The target is an FMN-binding split barrel domain protein of the general stress protein type, from the Terrabacteria group; the sequence used here may be just one domain of it. Its binding site combines a helical patch rich in aromatic side chains with neighbouring strands and several basic residues.

Target sequence: MTDTQADHRAAISDIVHGARTALLTTVSDDGQLHARPLAVQDKAFNGTLRFLVQDGSEKVEDIARNPHVNVAIESQGGYLSIAGTATVTRDESVIDELWSPFAEAWFPDGREDPTIRLLTVEGDSVEYWTQDTGPVGSLVQTLKAAIGKQSQPDTGHHGTVEL

Starting minibinder, 74 residues: RNYSVEAFKGMNADEKSLTALHALRDVVKKRARKEGISPMMAEVIFMEEGHQIEERLKYEDPTDIFRRLLRELQ

This is the structural model for those sequences.
């Protein structure tokens, strides 16, 4: 028996690994949905996705009022939509894990910049769409995903994973 | 933001890469102010162009890359 949950998580991780940009959607104080691009530093998905952001931004304020978010990713490996719950913290060990020359150059005071925050999105459900091209030509195949306790095996055009 | 081409030439590869990324950040921030680009979009641009620079550093003269960045800062 194939572990379908692990296969879906691996496919999602491949999409995340190939991504440099994500769109984070938050709920603003007037109930509108506002999206903006974020740089992706976390290159793996294990139920959460983490971003380095700056304190005092609109998205941080939106999340404090309403933690429900969506993260959308387009990469070479496919498309990803994560419906989840966000928190904003300053976990030094996780920031150290994500830290890179790009972050060092970007934040004005480097690693010690007091405005650095960790935005963590815990995925509640994940939809993804992948492309699988055959050896002779291009065929679009949609990998299906098991939705945790609600999973429905499907060879359709997309998959959904409840987390 | 005191960049020197002569100092750059004396750097090792890791120092050159980080210095080029610092210069790129300044270029991107200047471009963003001039064009009204948000800070979040500026960071995304920086990440994308930074990865391109790191790839180019494998094949191109780092000093030529750095000079181009400095020219854009002016």
């Amino acid at each position: 028996m194939t572990d379908t949950q692990a296969d879906h998580r691996a496919a999602i991780s491949d999409i995340v690994h190939g991504a440099r940009t994500a769109l984070l959607t938050t709920v603003s104080d007037d109930g509108q949905l506002h999206a903006r691009p974020l740089a992706v530093q976390d290159k793996a998905f294990n139920g959460t996705l983490r971003f380095l952001v700056q304190d005092g931004s609109e998205k941080v304020e939106d999340i404090a009022r309403n933690p429900h978010v969506n993260v959308a990713i387009e990469s070479q490996g496919g498309y990803l939509s994560i419906a989840g719950t966000a928190t904003v913290t300053r976990d030094e060990s996780v920031i150290d894990e994500l830290w890179s020359p790009f972050a060092e150059a970007w934040f004005p005071d480097g690693r010690e910049d007091p405005t650095i925050r960790l935005l963590t999105v815990e995925g509640d459900s994940v939809e993804y769409w992948t492309q699988d091209t055959g050896p002779v030509g291009s065929l679009v195949q949609t990998l299906k995903a098991a939705i945790g306790k609600q999973s429905q095996p499907d060879t359709g055009h997309h998959g959904t994973v409840e987390l | 933001r005191n960049y020197s081409v002569e100092a750059f030439k004396g750097m090792n590869a890791d120092e050159k890469s980080l210095t080029a990324l610092h210069a790129l950040r300044d270029v991107v921030k200047k471009r963003a102010r001039k064009e009204g680009i948000s800070p979040m979009m500026a960071e995304v641009i920086f990440m994308e162009e930074g990865h391109q620079i790191e790839e180019r550093l494998k094949y191109e003269d780092p000093t030529d890359i750095f000079r181009r960045l400095l020219r854009e800062l002016q």

The binder meets the site with its second and third helices. Helix 2 lies along the target's P101, F102, E104, A105 and W106, while helix 3 spans from those aromatic rings to the target's R20, R36, P37 and A39. All structures here are computed models, and the binding outcomes are predicted from them rather than measured. Each mutant is built on and compared with the incumbent, the best design so far.

## Mutant 1: K29N

Binder K29, on helix 2, rests against the target's W106. The swap to asparagine is predicted to be tolerated, without benefit, so the starting design remains the incumbent. The shorter side chain has no lasting contact with the target, suggesting that the lysine's touch on W106 is worth little.

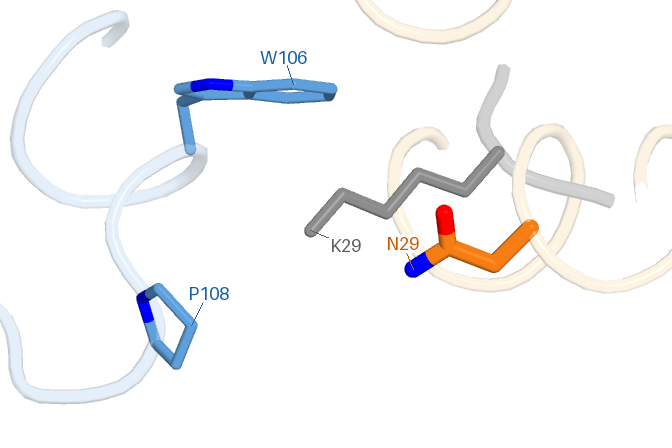
K29N near target W106 and P108, with the old side chain in gray, the new one in orange and target residues in blue. Dashes in these pictures mark polar contacts in a single prediction; the discussion ignores those that don't recur across predictions.

## Mutant 2: M41V

Valine replaces M41 on helix 3, which only grazes the target's P37. Predicted affinity is essentially unchanged, and methionine stays. Valine grazes the same proline, so neither side chain seems to contribute much.

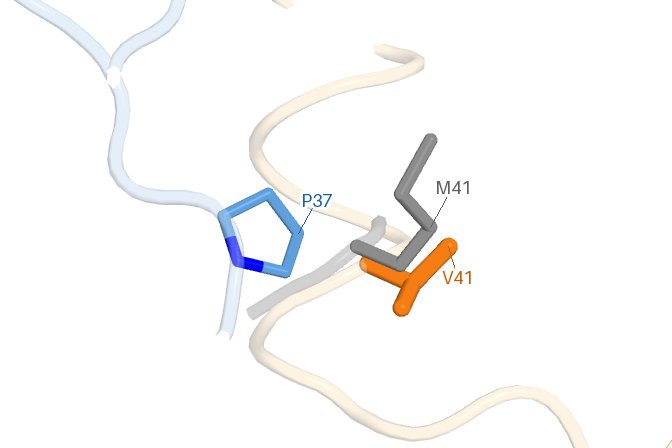
M41V beside target P37.

## Mutant 3: V44L

V44 of helix 3 sits against P37 in a target strand, and this swap lengthens it to leucine. By the score, the mutant is about level with the incumbent and is not kept. Leucine retains P37 and also reaches the target's T21 and A39, a reminder that touching more residues need not improve a design.

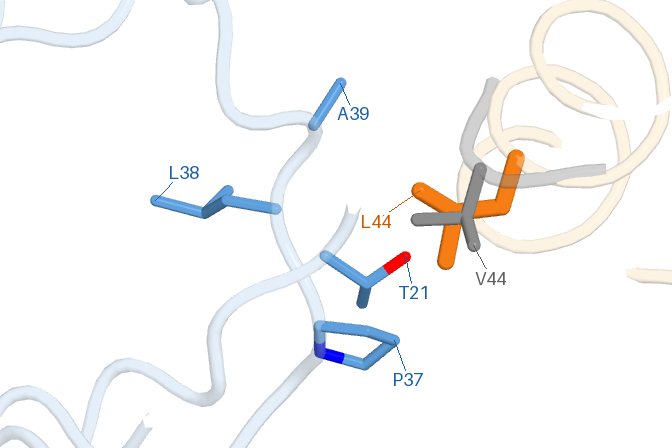
V44L with target T21, P37, L38 and A39.

## Mutant 4: P39W

P39 on helix 3, in glancing contact with the target's W106, becomes tryptophan. The swap is predicted to be tolerated, though it earns no place in the design. Despite its size, the indole only brushes target Q54 and W106, and probably buries little useful surface.

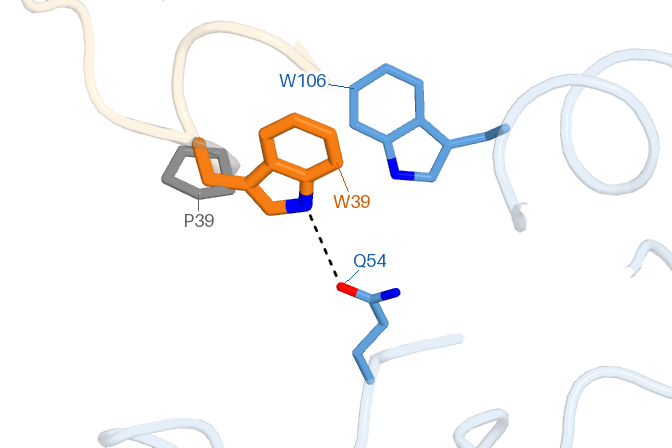
P39W near target Q54 and W106.

## Mutant 5: R25Q

Binder R25, on helix 2, hydrogen-bonds to the backbone of the target's A105 and lies against W106. With glutamine in its place, predicted affinity is lower. The mutant cannot be placed reliably on the target, so its contacts are unknown. Glutamine can donate hydrogen bonds too, but may lack the reach to do so here while covering the ring.

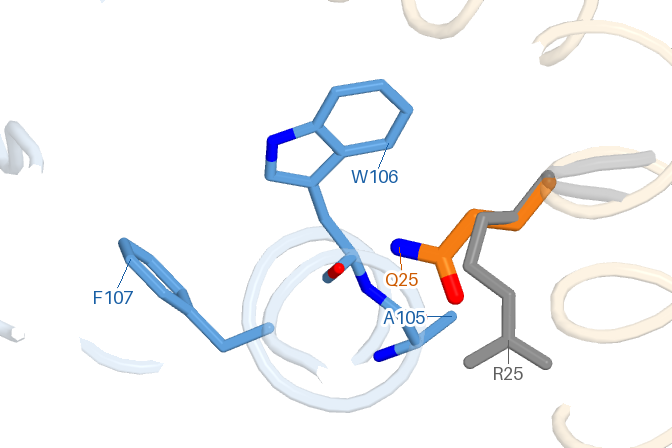
R25Q laid onto the incumbent's pose, with target A105, W106 and F107.

## Mutant 6: V44I

Binder V44, which contacts the target's P37, now becomes isoleucine. Predicted affinity hardly moves, and valine is retained. Isoleucine touches target L38 as well as P37. Taken with the leucine result, this suggests room for modestly different aliphatic side chains, with no clear preference among them.

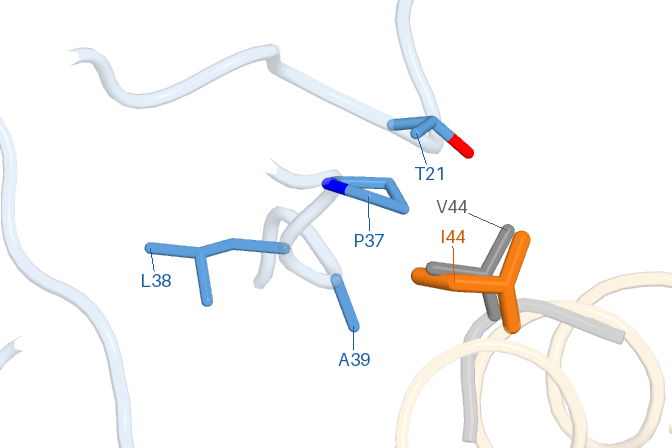
V44I with target T21, P37, L38 and A39.

## Mutant 7: A42F

Phenylalanine replaces A42, a helix 3 residue that just skims the target's W106. This is predicted to destabilize the complex. No trustworthy binding arrangement emerges; one possibility is that the ring crowds W106 or the binder's own helices where a methyl group fits.

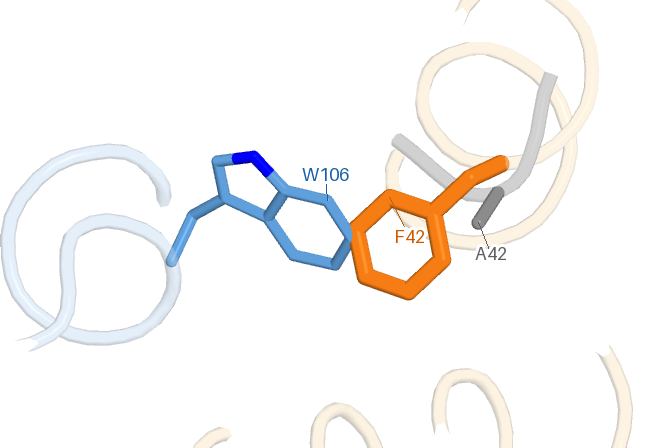
A42F laid onto the incumbent's pose, beside target W106.

## Mutant 8: R25N

Asparagine takes the place of binder R25, the residue that bonds to the target's A105 backbone and leans on W106. The mutant is inferior by the score, and its position on the target is uncertain. Both amides fall short of arginine, which points to a need for its length, its charge or its flat guanidinium group.

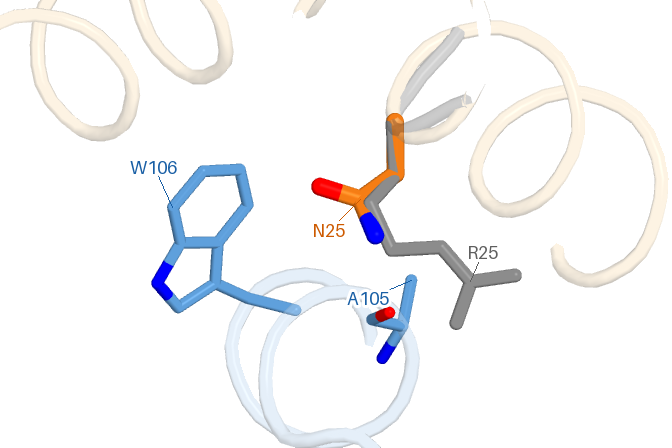
R25N superposed on the incumbent's pose, with target A105 and W106.

## Mutant 9: M40D

M40 on helix 3 lies against the target's R36 and is swapped for aspartate. Predicted affinity is much higher, and this mutant becomes the incumbent. D40 keeps the R36 contact and adds a salt bridge to the target's K59. With an arginine and a lysine close by, a carboxylate offers charge complementarity that neutral methionine cannot, the likely source of the gain.

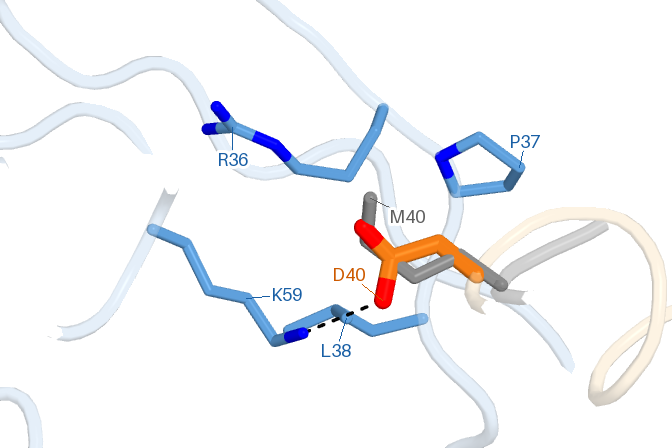
M40D with target R36, P37, L38 and K59.

## Mutant 10: D40F

The binder's new D40, touching target R36 and paired with K59, is changed to phenylalanine. The swap is predicted to be severely damaging, so aspartate stays. The modelled placement is too uncertain to read, but phenylalanine cannot form a salt bridge. Like methionine, it is large and nonpolar where the target appears to favor a negative charge.

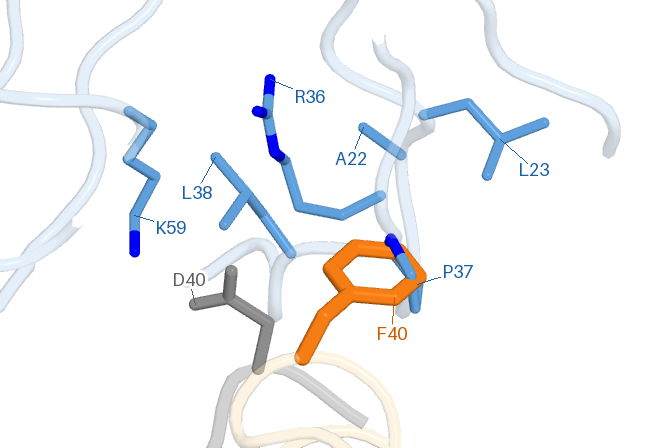
D40F laid onto the incumbent's pose, with target residues including R36, P37, L38 and K59.

## Mutant 11: V28F

V28 on helix 2 makes no persistent contact with the target. Swapping it for phenylalanine gives a mutant that is far inferior by the score. F28 does not engage the target either, and binder L18 even gains a contact with target A105, so the contacts do not explain the loss. The ring may disturb the binder's own packing.

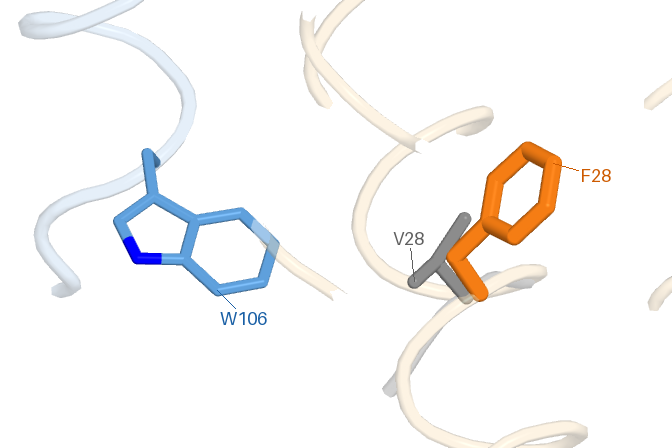
V28F shown with target W106.

## Mutant 12: L18V

Binder L18, on helix 2, rests on the target's E104 and is shortened to valine. Predicted affinity is lower. V18 no longer holds any contact with the target, probably because it branches close to the backbone and lacks leucine's reach.

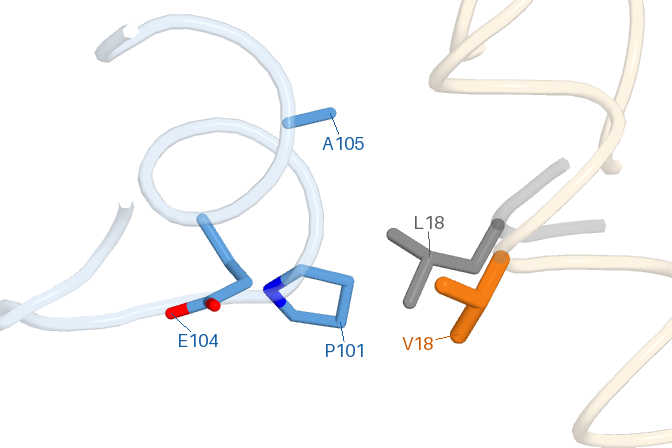
L18V near target P101, E104 and A105.

## Mutant 13: F46L

Leucine replaces F46 of helix 3, which nestles against the target's F102 and W106. This is predicted to destabilize the complex greatly. L46 keeps only W106. Binder M47 and E54 also lose F102, and R25 stops resting on W106, while A42 picks up W106 and M47 picks up target R20. The phenyl ring seems to organize the packing around both target aromatics, so its removal is felt well beyond one position.

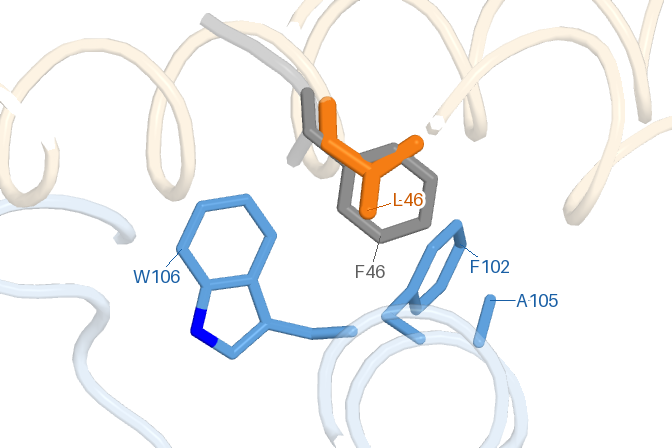
F46L with target F102, A105 and W106.

## Mutant 14: M47N

M47 on helix 3 bridges the target's A39 and F102, and here becomes asparagine. Predicted affinity is much lower. N47 still touches A39 but loses F102. A short polar amide is presumably a poor substitute for a flexible nonpolar chain that can link the strand to the aromatic patch.

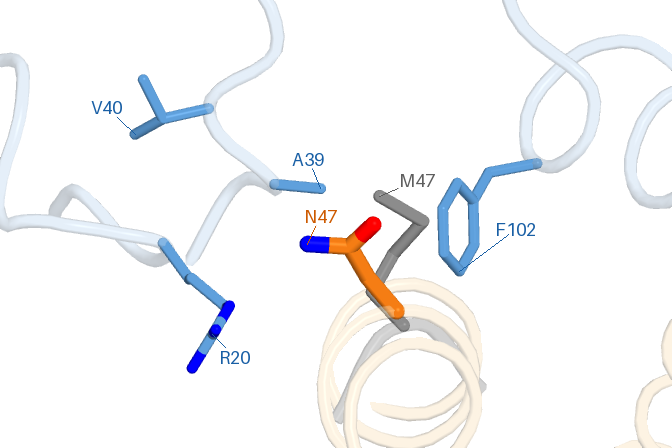
M47N with target R20, A39, V40 and F102.

## Mutant 15: L18I

Binder L18, in contact with target E104, is exchanged for its isomer, isoleucine. The swap is predicted to be damaging. Like valine, isoleucine fails to stay in touch with the target. Since the volume is unchanged, shape is the likelier cause: branching at the beta carbon redistributes the bulk and suits a helix less well.

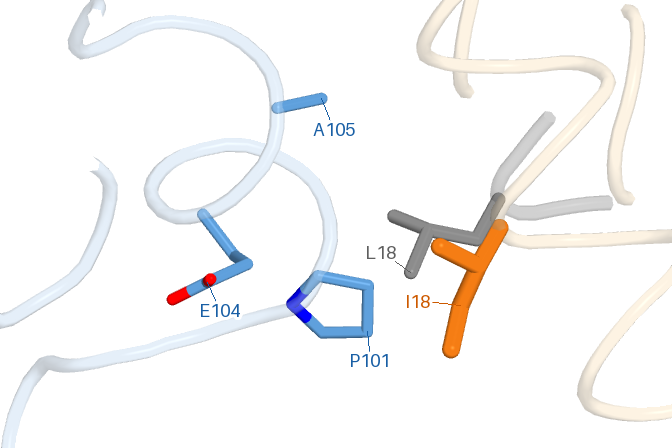
L18I near target P101, E104 and A105.

## Mutant 16: L18W

The same leucine against target E104 now gives way to the much larger tryptophan. By the score this mutant is inferior, and L18 stays. The indole makes only faint contact with E104, although binder A42 gains a contact with target W106. All three replacements weaken the E104 contact, suggesting that leucine's fit matters more than nonpolar bulk.

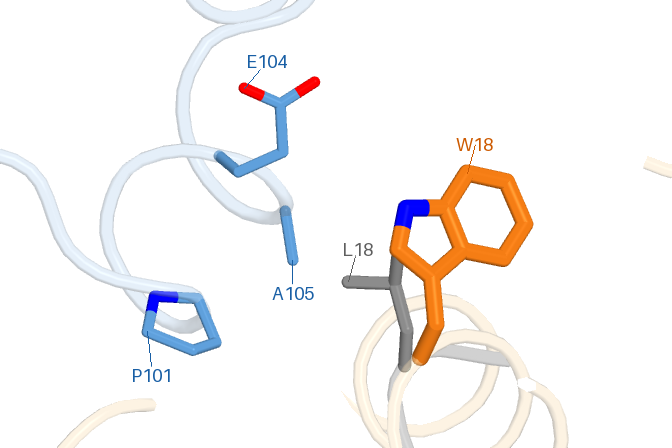
L18W near target P101, E104 and A105.

## Mutant 17: S17F

S17 on helix 2 has no regular partner on the target and is swapped for phenylalanine. The change is predicted to be advantageous, and it joins M40D in the incumbent. F17 lies against the target's P101 and F102; binder L18 also gains P101, while E54 loses F102. Aromatic rings sit well on both proline and phenylalanine, so the benefit probably comes from covering nonpolar surface beyond serine's reach.

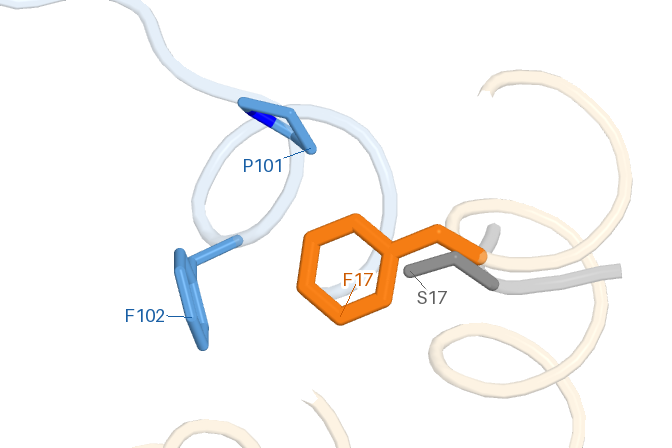
S17F with target P101 and F102.

## Mutant 18: L21F

One helical turn from F17, binder L21 also contacts the target's P101 and F102. Making it phenylalanine is predicted to be strongly damaging, and leucine is kept. F21 touches the same target residues, but F17 loses F102 and L18 loses P101, while binder E54 regains F102. The larger ring apparently displaces its neighbours from a patch that is already well filled.

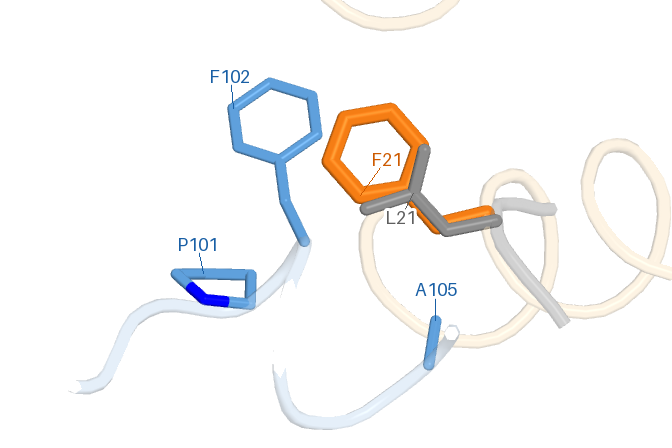
L21F with target P101, F102 and A105.

## What the target wants

The best design carries S17F and M40D. Its predicted affinity is much higher than that of the start, and its interface is modelled with confidence.

Final sequence: RNYSVEAFKGMNADEKFLTALHALRDVVKKRARKEGISPDMAEVIFMEEGHQIEERLKYEDPTDIFRRLLRELQ

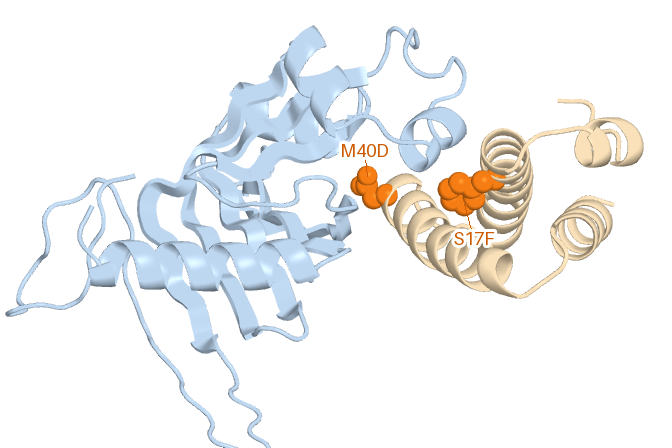
The whole final complex, with the target in pale blue, the binder in pale orange and the S17F and M40D side chains as orange spheres.

The predictions favor a binder that pairs a negative charge with the target's basic patch and fits closely around its aromatic one. On helix 3, that means aspartate at 40 facing target R36 and K59, phenylalanine at 46 against F102 and W106, and methionine at 47 spanning A39 and F102. On helix 2, it means phenylalanine at 17 and leucines at 18 and 21 around target P101, F102 and E104, with arginine at 25 reaching the A105 backbone and W106. Binder H22, E43, E48 and H51 also line the modelled interface, with E43 hydrogen-bonded to target W106 and E48 salt-bridged to R20, but no swap tests their importance.

Binder positions 29, 39, 41 and 44 accept the swaps tried without predicted gain. The predictions disfavor large nonpolar residues at 40, amides at 25 or 47, leucine at 46, and beta-branched or oversized side chains at 18. They reward an added phenyl ring at 17, where it extends the interface, but penalize one at 21, 28 or 42, where there may be no room for it.